# Substitutions in a minibinder against a bacterial four-helix bundle protein

Target, a bacterial four-helix bundle protein: MRNYKKYEVWELSHHLVKEIYLVTSQYPKEELFGLISQIRRAAISIPNNIAEGCGRWTDKEFGRFIDISIGSANETEYLLLLSMELNYISKEKYQILSQQLNLIRQKLIQLRKVLGFTQEAGSRKH

Starting binder: GVTEAEKKKANAKIKELQDELNAAEAKLKKLKAAKDKDKDAISAAAQEIVHLRLDQRWAINFRDTGSIEDPPEFDPEAFQAMLKELQ

The two are predicted to dock like this:
């Protein structure tokens, strides 16, 4: 089984979760059960599904969890964009977080491609 | 502090989350009791329970202190330990 702590993308996503907790602590309290909860859940799901996938035996199983992490990264990005448009975070802060999230998403997609090639090992390479 | 309107909203949310937790725990119990276990469904149900527990902890803390600035330290080993124990 895989050790999730050895994946750079897990470490990057773990760091992003901490940043999002700090940022969302400054949101209006009225958002506690709305946007704050939604962003934190989406962000936490990124490293959690990497870790869950690492506990699985096959690349096919791992790939399904990486797909979930990619979806969670997309949701986190949308919720950060909404946060900026609602003036909860500055455009500057949004750009910094969005850049970190884009890197995470790129690494997840690369990992998913490697796992997909392994799943297709008995077929073709096109 | 927390206003009475805020306490009422937080208490309503805490109850809503408890109802969701009860349903999610019942779902997980059924999935784990199945003869041919669906490991992906078990993982998803366990993750839902942990997320609901975190939300309820936040709602309770807000009700009791009025603060959203005291989040629990995110600890991936503790989170993964809860997921492992549920599965």
């Amino acid at each position: 089984m895989r050790n999730y702590k050895k994946y750079e993308v897990w470490e990057l996503s773990h760091h992003l979760v901490k940043e999002i907790y700090l940022v969302t602590s400054q949101y209006p309290k009225e958002e506690l059960f709305g946007l704050i909860s939604q962003i934190r859940r989406a962000a936490i799901s990124i490293p959690n599904n990497i870790a869950e996938g690492c506990g699985r035996w096959t690349d096919k199983e791992f790939g399904r969890f990486i797909d979930i992490s990619i979806g969670s990264a997309n949701e986190t990005e949308y919720l950060l964009l909404l946060s900026m448009e609602l003036n909860y975070i500055s455009k500057e802060k949004y750009q910094i977080l969005s850049q970190q999230l884009n890197l995470i998403r790129q690494k997840l997609i690369q990992l998913r491609k490697v796992l997909g090639f392994t799943q297709e090992a008995g077929s073709r390479k096109h | 502090g927390v206003t009475e309107a805020e306490k009422k909203k937080a208490n309503a949310k805490i109850k809503e989350l408890q109802d969701e937790l009860n349903a999610a725990e019942a779902k997980l119990k059924k999935l784990k009791a199945a003869k041919d276990k669906d490991k992906d469904a078990i993982s998803a149900a366990a993750q839902e329970i942990v997320h609901l527990r975190l939300d309820q902890r936040w709602a309770i803390n807000f009700r009791d202190t009025g603060s959203i600035e005291d989040p629990p330290e995110f600890d991936p080993e503790a989170f993964q330990a809860m997921l492992k124990e549920l599965q």

All structures and effects on binding described here are computed, not measured.

## Round 1: Ala59 to Val

Ala59 to Val, in the binder's second helix, probably leaves it binding less tightly. Alanine rests against target Phe33, and valine also reaches Leu32. The added contact brings no benefit, suggesting little room for a branched side chain. The starting design remains the current lead.

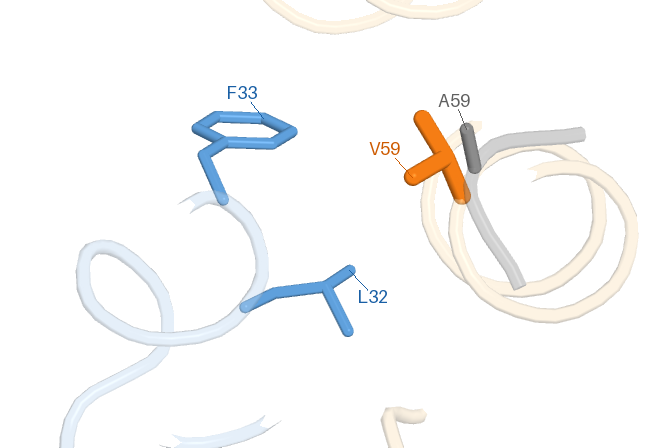
Ala59 to Val beside target Leu32 and Phe33, with the old side chain gray, the new one orange and target residues blue. Throughout, dashed lines are the polar contacts of just the one model drawn; the description keeps to bonds found in a majority of the models.

## Round 2: Ala59 to Gly, Ile68 to Val, Gln80 to Arg

In this variant, predicted recognition of the target improves. Gly59 only grazes target Leu32 and Phe33. Loop residue Val68 keeps isoleucine's contacts with target Ser25, Lys29 and Leu32, adding Ile36 and a backbone hydrogen bond to Arg40.

In the third helix, Arg80 retains target Ala51 and trades Tyr4 for a hydrogen bond to Asn48 and a salt bridge with Glu52. No single substitution can be credited, and all three carry forward as the current lead.

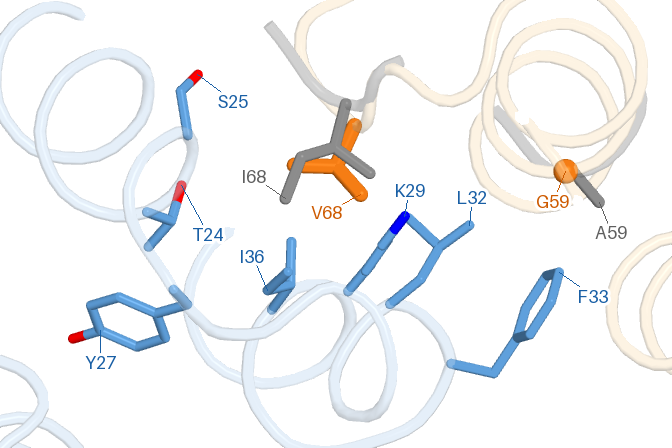
Ile68 to Val and Ala59 to Gly, with target residues including Ser25, Lys29, Leu32, Phe33 and Ile36.

## Round 3: Lys13 to Arg, Asp40 to Glu, Phe62 to Val

Predicted affinity following these substitutions turns out far lower, and the binder cannot be placed reliably. In the current lead, which stays, Lys13 touches target Phe33, Asp40 pairs with Arg56 and Arg64, and Phe62 covers Lys29 and Leu32. Charges are conserved, so altered size or shape may be responsible.

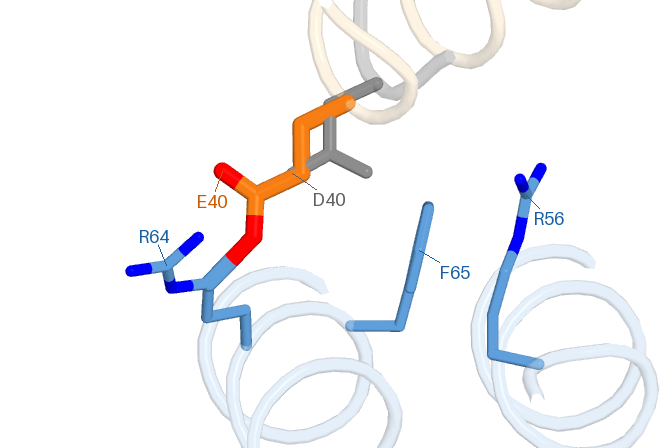
Asp40 to Glu with target Arg56, Arg64 and Phe65.

## Round 4: Glu73 to Asp

Glu73 to Asp probably weakens binding and is discarded. Neither side chain at this binder loop position touches the target consistently, so the contacts do not explain the result.

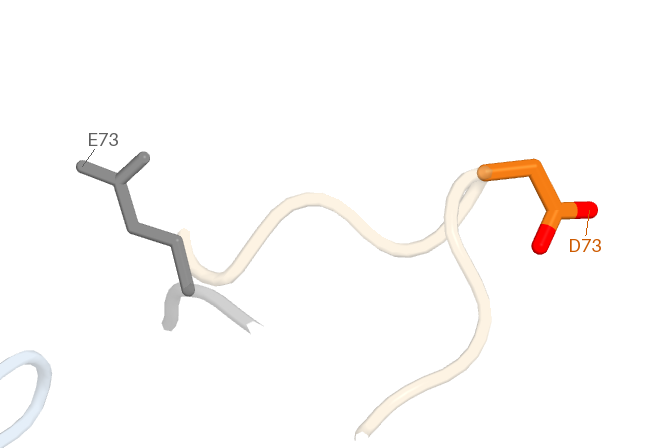
Glu73 to Asp, with the old binder superposed on the new pose and no target residue near enough to draw.

## Round 5: Arg80 to Leu

In the Arg80 to Leu variant, modelled recognition is poorer than in the current lead, which is retained. Leucine lies against target Tyr4 and Ala51 but cannot hydrogen-bond to Asn48 or pair with Glu52. Nonpolar contact seems an inadequate replacement for those interactions.

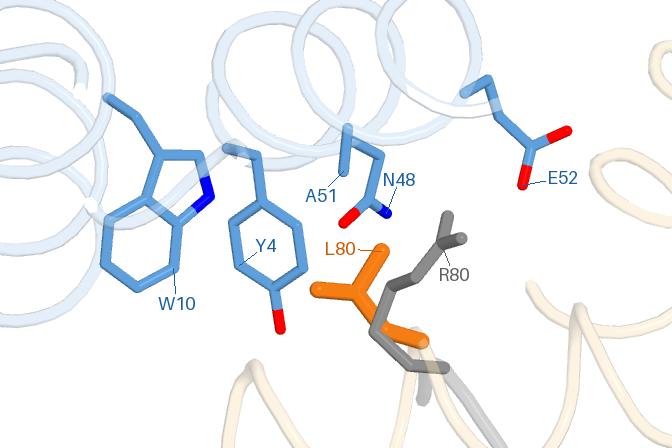
Arg80 to Leu with target Tyr4, Trp10, Asn48, Ala51 and Glu52.

## Round 6: Phe62 to Gln

Computed affinity following Phe62 to Gln is about unchanged. Glutamine preserves the contact with target Leu32 and hydrogen-bonds to the Lys29 backbone, while binder Trp58 gains contact with Leu32. These gains may offset the missing ring. The current lead keeps Phe62.

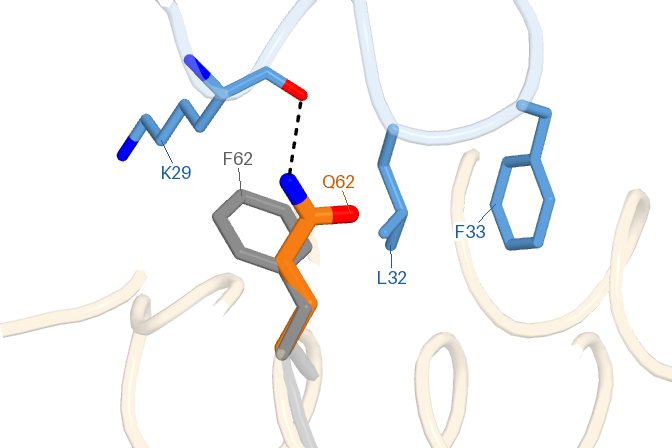
Phe62 to Gln with target Lys29, Leu32 and Phe33.

## Round 7: Glu6 to Asp, Leu17 to Pro, His51 to Asn

Together, these probably leave the binder holding the target far less tightly, and no dependable pose emerges. In the current lead, which stands, Glu6 pairs with target Lys29, Leu17 touches Phe33, and His51 lies against Arg41 and Ile44. Proline could disrupt the first helix, but its effect is not isolated.

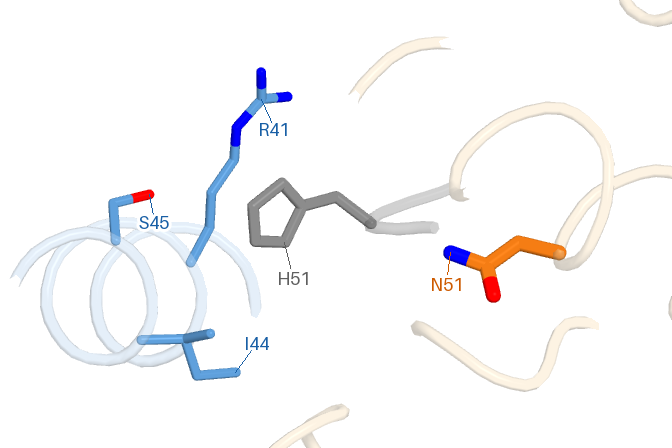
His51 to Asn near target Arg41, Ile44 and Ser45, with the variant superposed on the earlier pose.

## Round 8: Lys13 to Leu, Val68 to Asp, Arg80 to Ile

Predicted recognition by this variant is far poorer, with its placement uncertain, and it is dropped. Aspartate puts a charge where valine meets target Leu32 and Ile36, while isoleucine removes arginine's polar bonds. Either could be costly, as could the change beside target Phe33 at binder position 13.

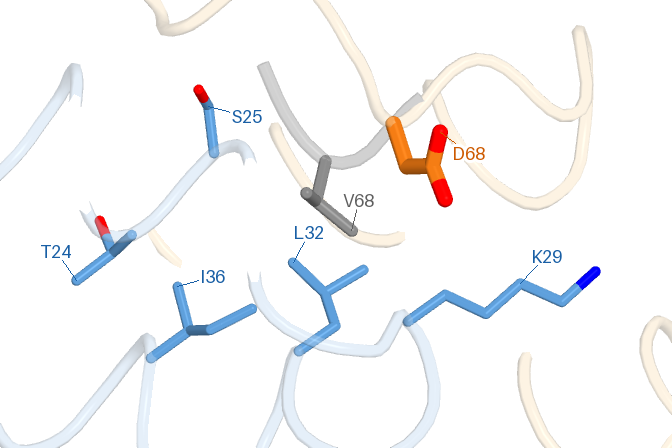
Val68 to Asp with target Thr24, Ser25, Lys29, Leu32 and Ile36.

## Round 9: Ser43 to Tyr

Modelled affinity following Ser43 to Tyr, in the second helix, turns out lower. Serine hydrogen-bonds to target Glu52 and touches Phe65, whereas tyrosine rests against both and bonds to Asn48 and Asn49.

Binder Lys39, Asp40 and Gln47 lose interactions with target Arg56, Phe65 and Asn49, respectively, suggesting that the ring displaces its neighbors. Ser43 is retained.

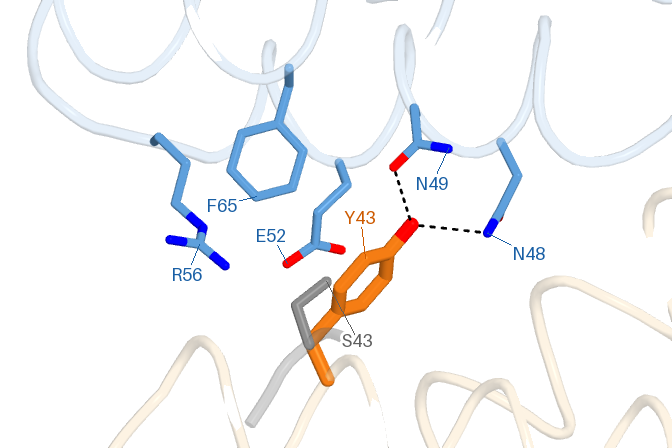
Ser43 to Tyr with target Asn48, Asn49, Glu52, Arg56 and Phe65.

## Round 10: Glu69 to Asp, Glu73 to Asp, Phe79 to His

This combination probably loosens binding greatly and is not kept. The shorter Asp69 scarcely reaches target Ser25, and Asp73, unfavorable alone, still has no stable partner. In the third helix, His79 keeps phenylalanine's contact with target Ile44 and hydrogen-bonds to Asn48, but binder Gln47 loses its own bond to Asn48. The more polar ring may contribute to the decline.

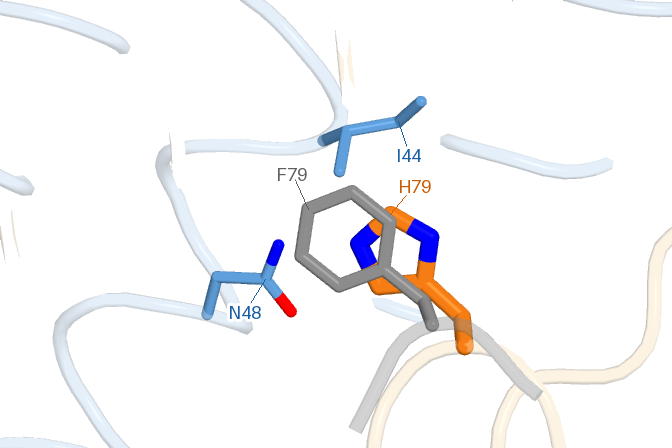
Phe79 to His with target Ile44 and Asn48.

## Round 11: Asp55 to Ala

In the Asp55 to Ala variant, computed recognition is better than in the current lead. This second-helix position gives up a hydrogen bond to target Ser37, and alanine merely brushes Phe33.

The contacts alone do not explain the gain. Possibly the bond does not repay the cost of stripping water from a carboxylate, or alanine steadies the helix. This variant becomes the current lead.

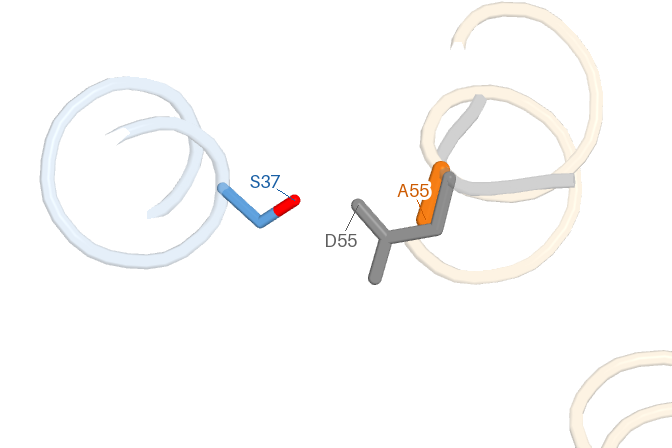
Asp55 to Ala with target Ser37.

## Round 12: Arg80 to Lys

Predicted affinity following Arg80 to Lys is far lower, so arginine stays. Lysine touches target Tyr4 and loses Asn48, Ala51 and Glu52, while binder Gln47 also releases Asn48. Positive charge alone appears insufficient, and arginine's reach and branched hydrogen-bonding tip probably matter.

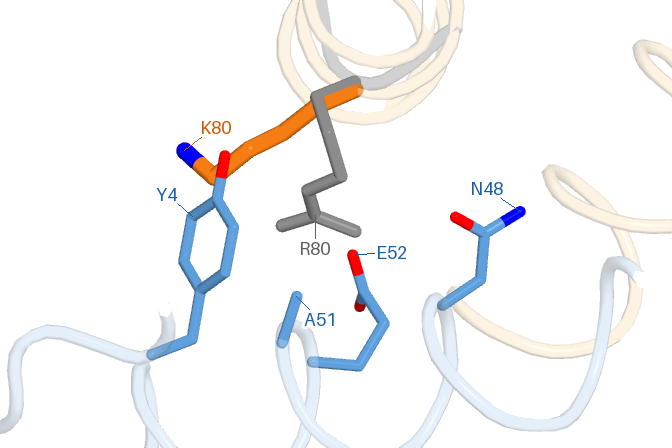
Arg80 to Lys with target Tyr4, Asn48, Ala51 and Glu52.

## Round 13: Glu48 to Asp

Glu48 to Asp, in the binder's second helix, probably leaves binding less tight and is not adopted. Both residues form a salt bridge with target Arg41, so the contacts offer no explanation. Aspartate's shorter reach or weaker preference for helices may be involved.

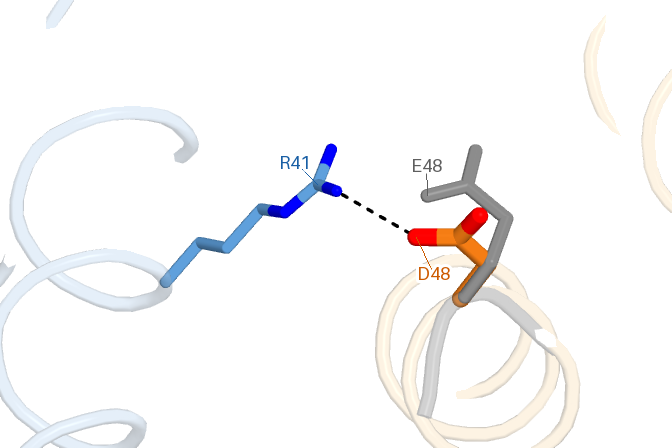
Glu48 to Asp with target Arg41.

## Round 14: Leu17 to Ser, Phe79 to Tyr, Leu83 to Ile

Here, modelled recognition is much poorer than in the current lead, which stands. Ser17 loses target Phe33, Tyr79 keeps Ile44 and Asn48, and Ile83 touches Asn48 instead of Glu52. Binder His51 also loses target Ile44, and Arg80 its bond to Asn48. The disturbance spans all three binder helices and cannot be traced to one substitution.

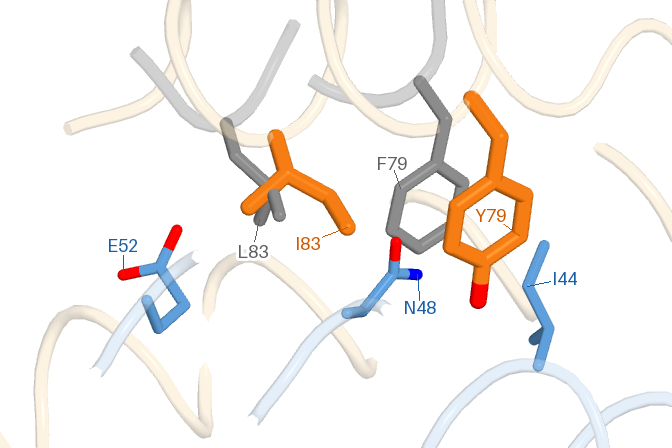
Phe79 to Tyr and Leu83 to Ile with target Ile44, Asn48 and Glu52.

## Round 15: Lys13 to Phe, Arg80 to Trp, Leu83 to Ser

Computed affinity following these substitutions falls sharply, with no trustworthy pose, and they are discarded. They replace the binder lysine beside target Phe33 and both the arginine and leucine at Glu52. Losing Arg80 is a plausible contributor, given the single substitutions there.

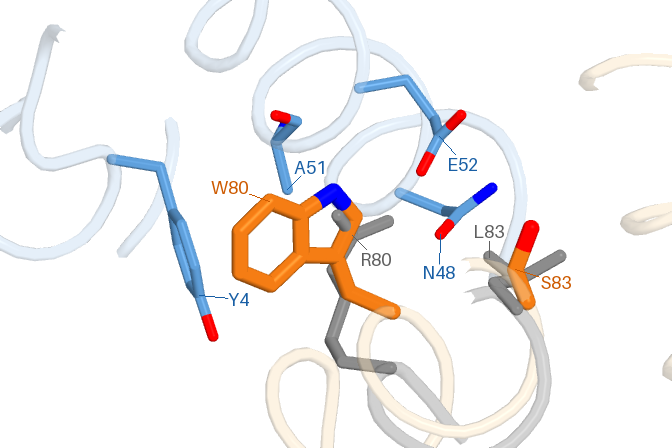
Arg80 to Trp and Leu83 to Ser near target Tyr4, Asn48, Ala51 and Glu52, with the variant superposed on the earlier pose.

## Round 16: Arg80 to Asn

Arg80 to Asn probably leaves the binder attached far less tightly, and arginine is kept. Asparagine hydrogen-bonds to target Tyr4 but misses Asn48, Ala51 and Glu52. Like leucine and lysine, it fails to link Asn48 and Glu52, which likely underlies all three declines.

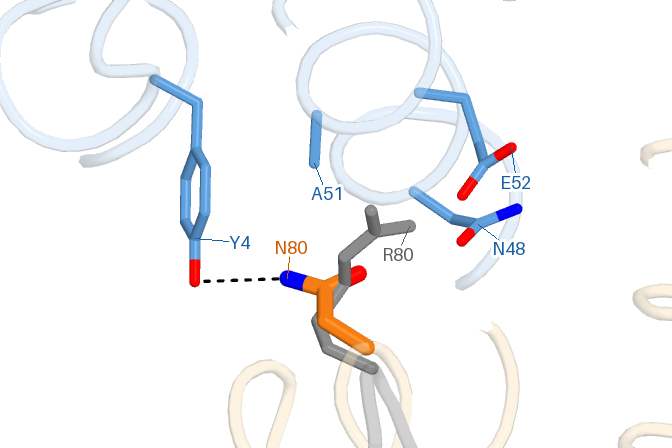
Arg80 to Asn with target Tyr4, Asn48, Ala51 and Glu52.

## Round 17: Glu48 to Ala, Phe74 to Lys, Phe79 to Leu

In this variant, predicted recognition is poorer than in the current lead. Ala48 loses the salt bridge with target Arg41. Loop residue Lys74 makes none of phenylalanine's contacts with target Val17, Tyr21 and Ile44, and Leu79 keeps Ile44 but loses Asn48. Both charge pairing and nonpolar cover diminish, in unknown proportion, and the variant is dropped.

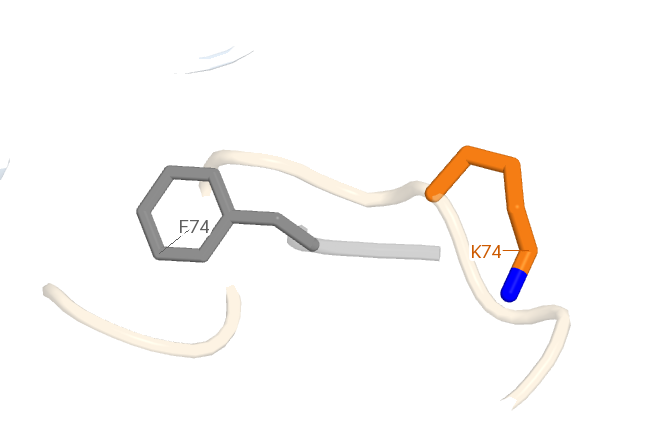
Phe74 to Lys, with the old binder superposed on the new pose and no target residue near enough to draw.

## Final design and target preferences

The best design comes from round 11 and carries Asp55 to Ala, Ala59 to Gly, Ile68 to Val and Gln80 to Arg. It is predicted to bind better than the start, with a confidently modelled interface.

Final binder: GVTEAEKKKANAKIKELQDELNAAEAKLKKLKAAKDKDKDAISAAAQEIVHLRLAQRWGINFRDTGSVEDPPEFDPEAFRAMLKELQ

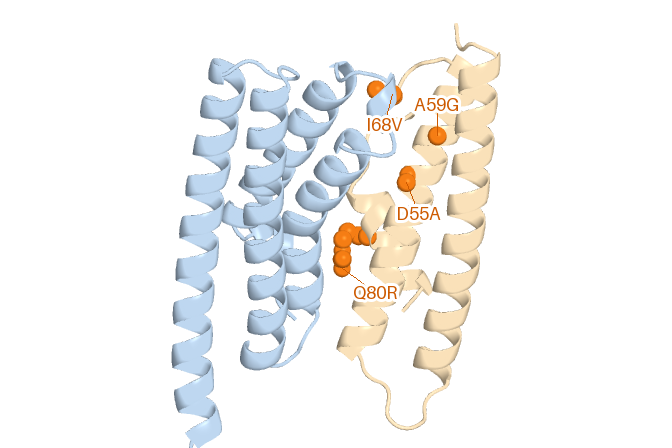
The final complex, with the target pale blue, the binder pale orange and substituted side chains as orange spheres.

The predictions most clearly favor arginine at binder position 80, linking target Asn48 and Glu52. They also prefer glutamate to aspartate at 48, opposite target Arg41, and small side chains at 43, 55 and 59. Position 62 accepts phenylalanine or glutamine.

Other contacts are not tested singly but persist in the best model. Binder Asp40 pairs with target Arg56 and Arg64, and Gln47 bonds to Asn48 and Asn49. Binder Leu17, Trp58, Val68, Phe74 and Phe79 supply nonpolar cover for target Val17, Tyr21, Leu32, Phe33, Ile36 and Ile44.

The predictions argue against replacing Arg80, even with lysine, adding bulk at 43 or 59, restoring aspartate at 55, or shortening Glu48 or Glu73. More tentatively, they disfavor polar or charged residues at 17, 68, 74 and 79.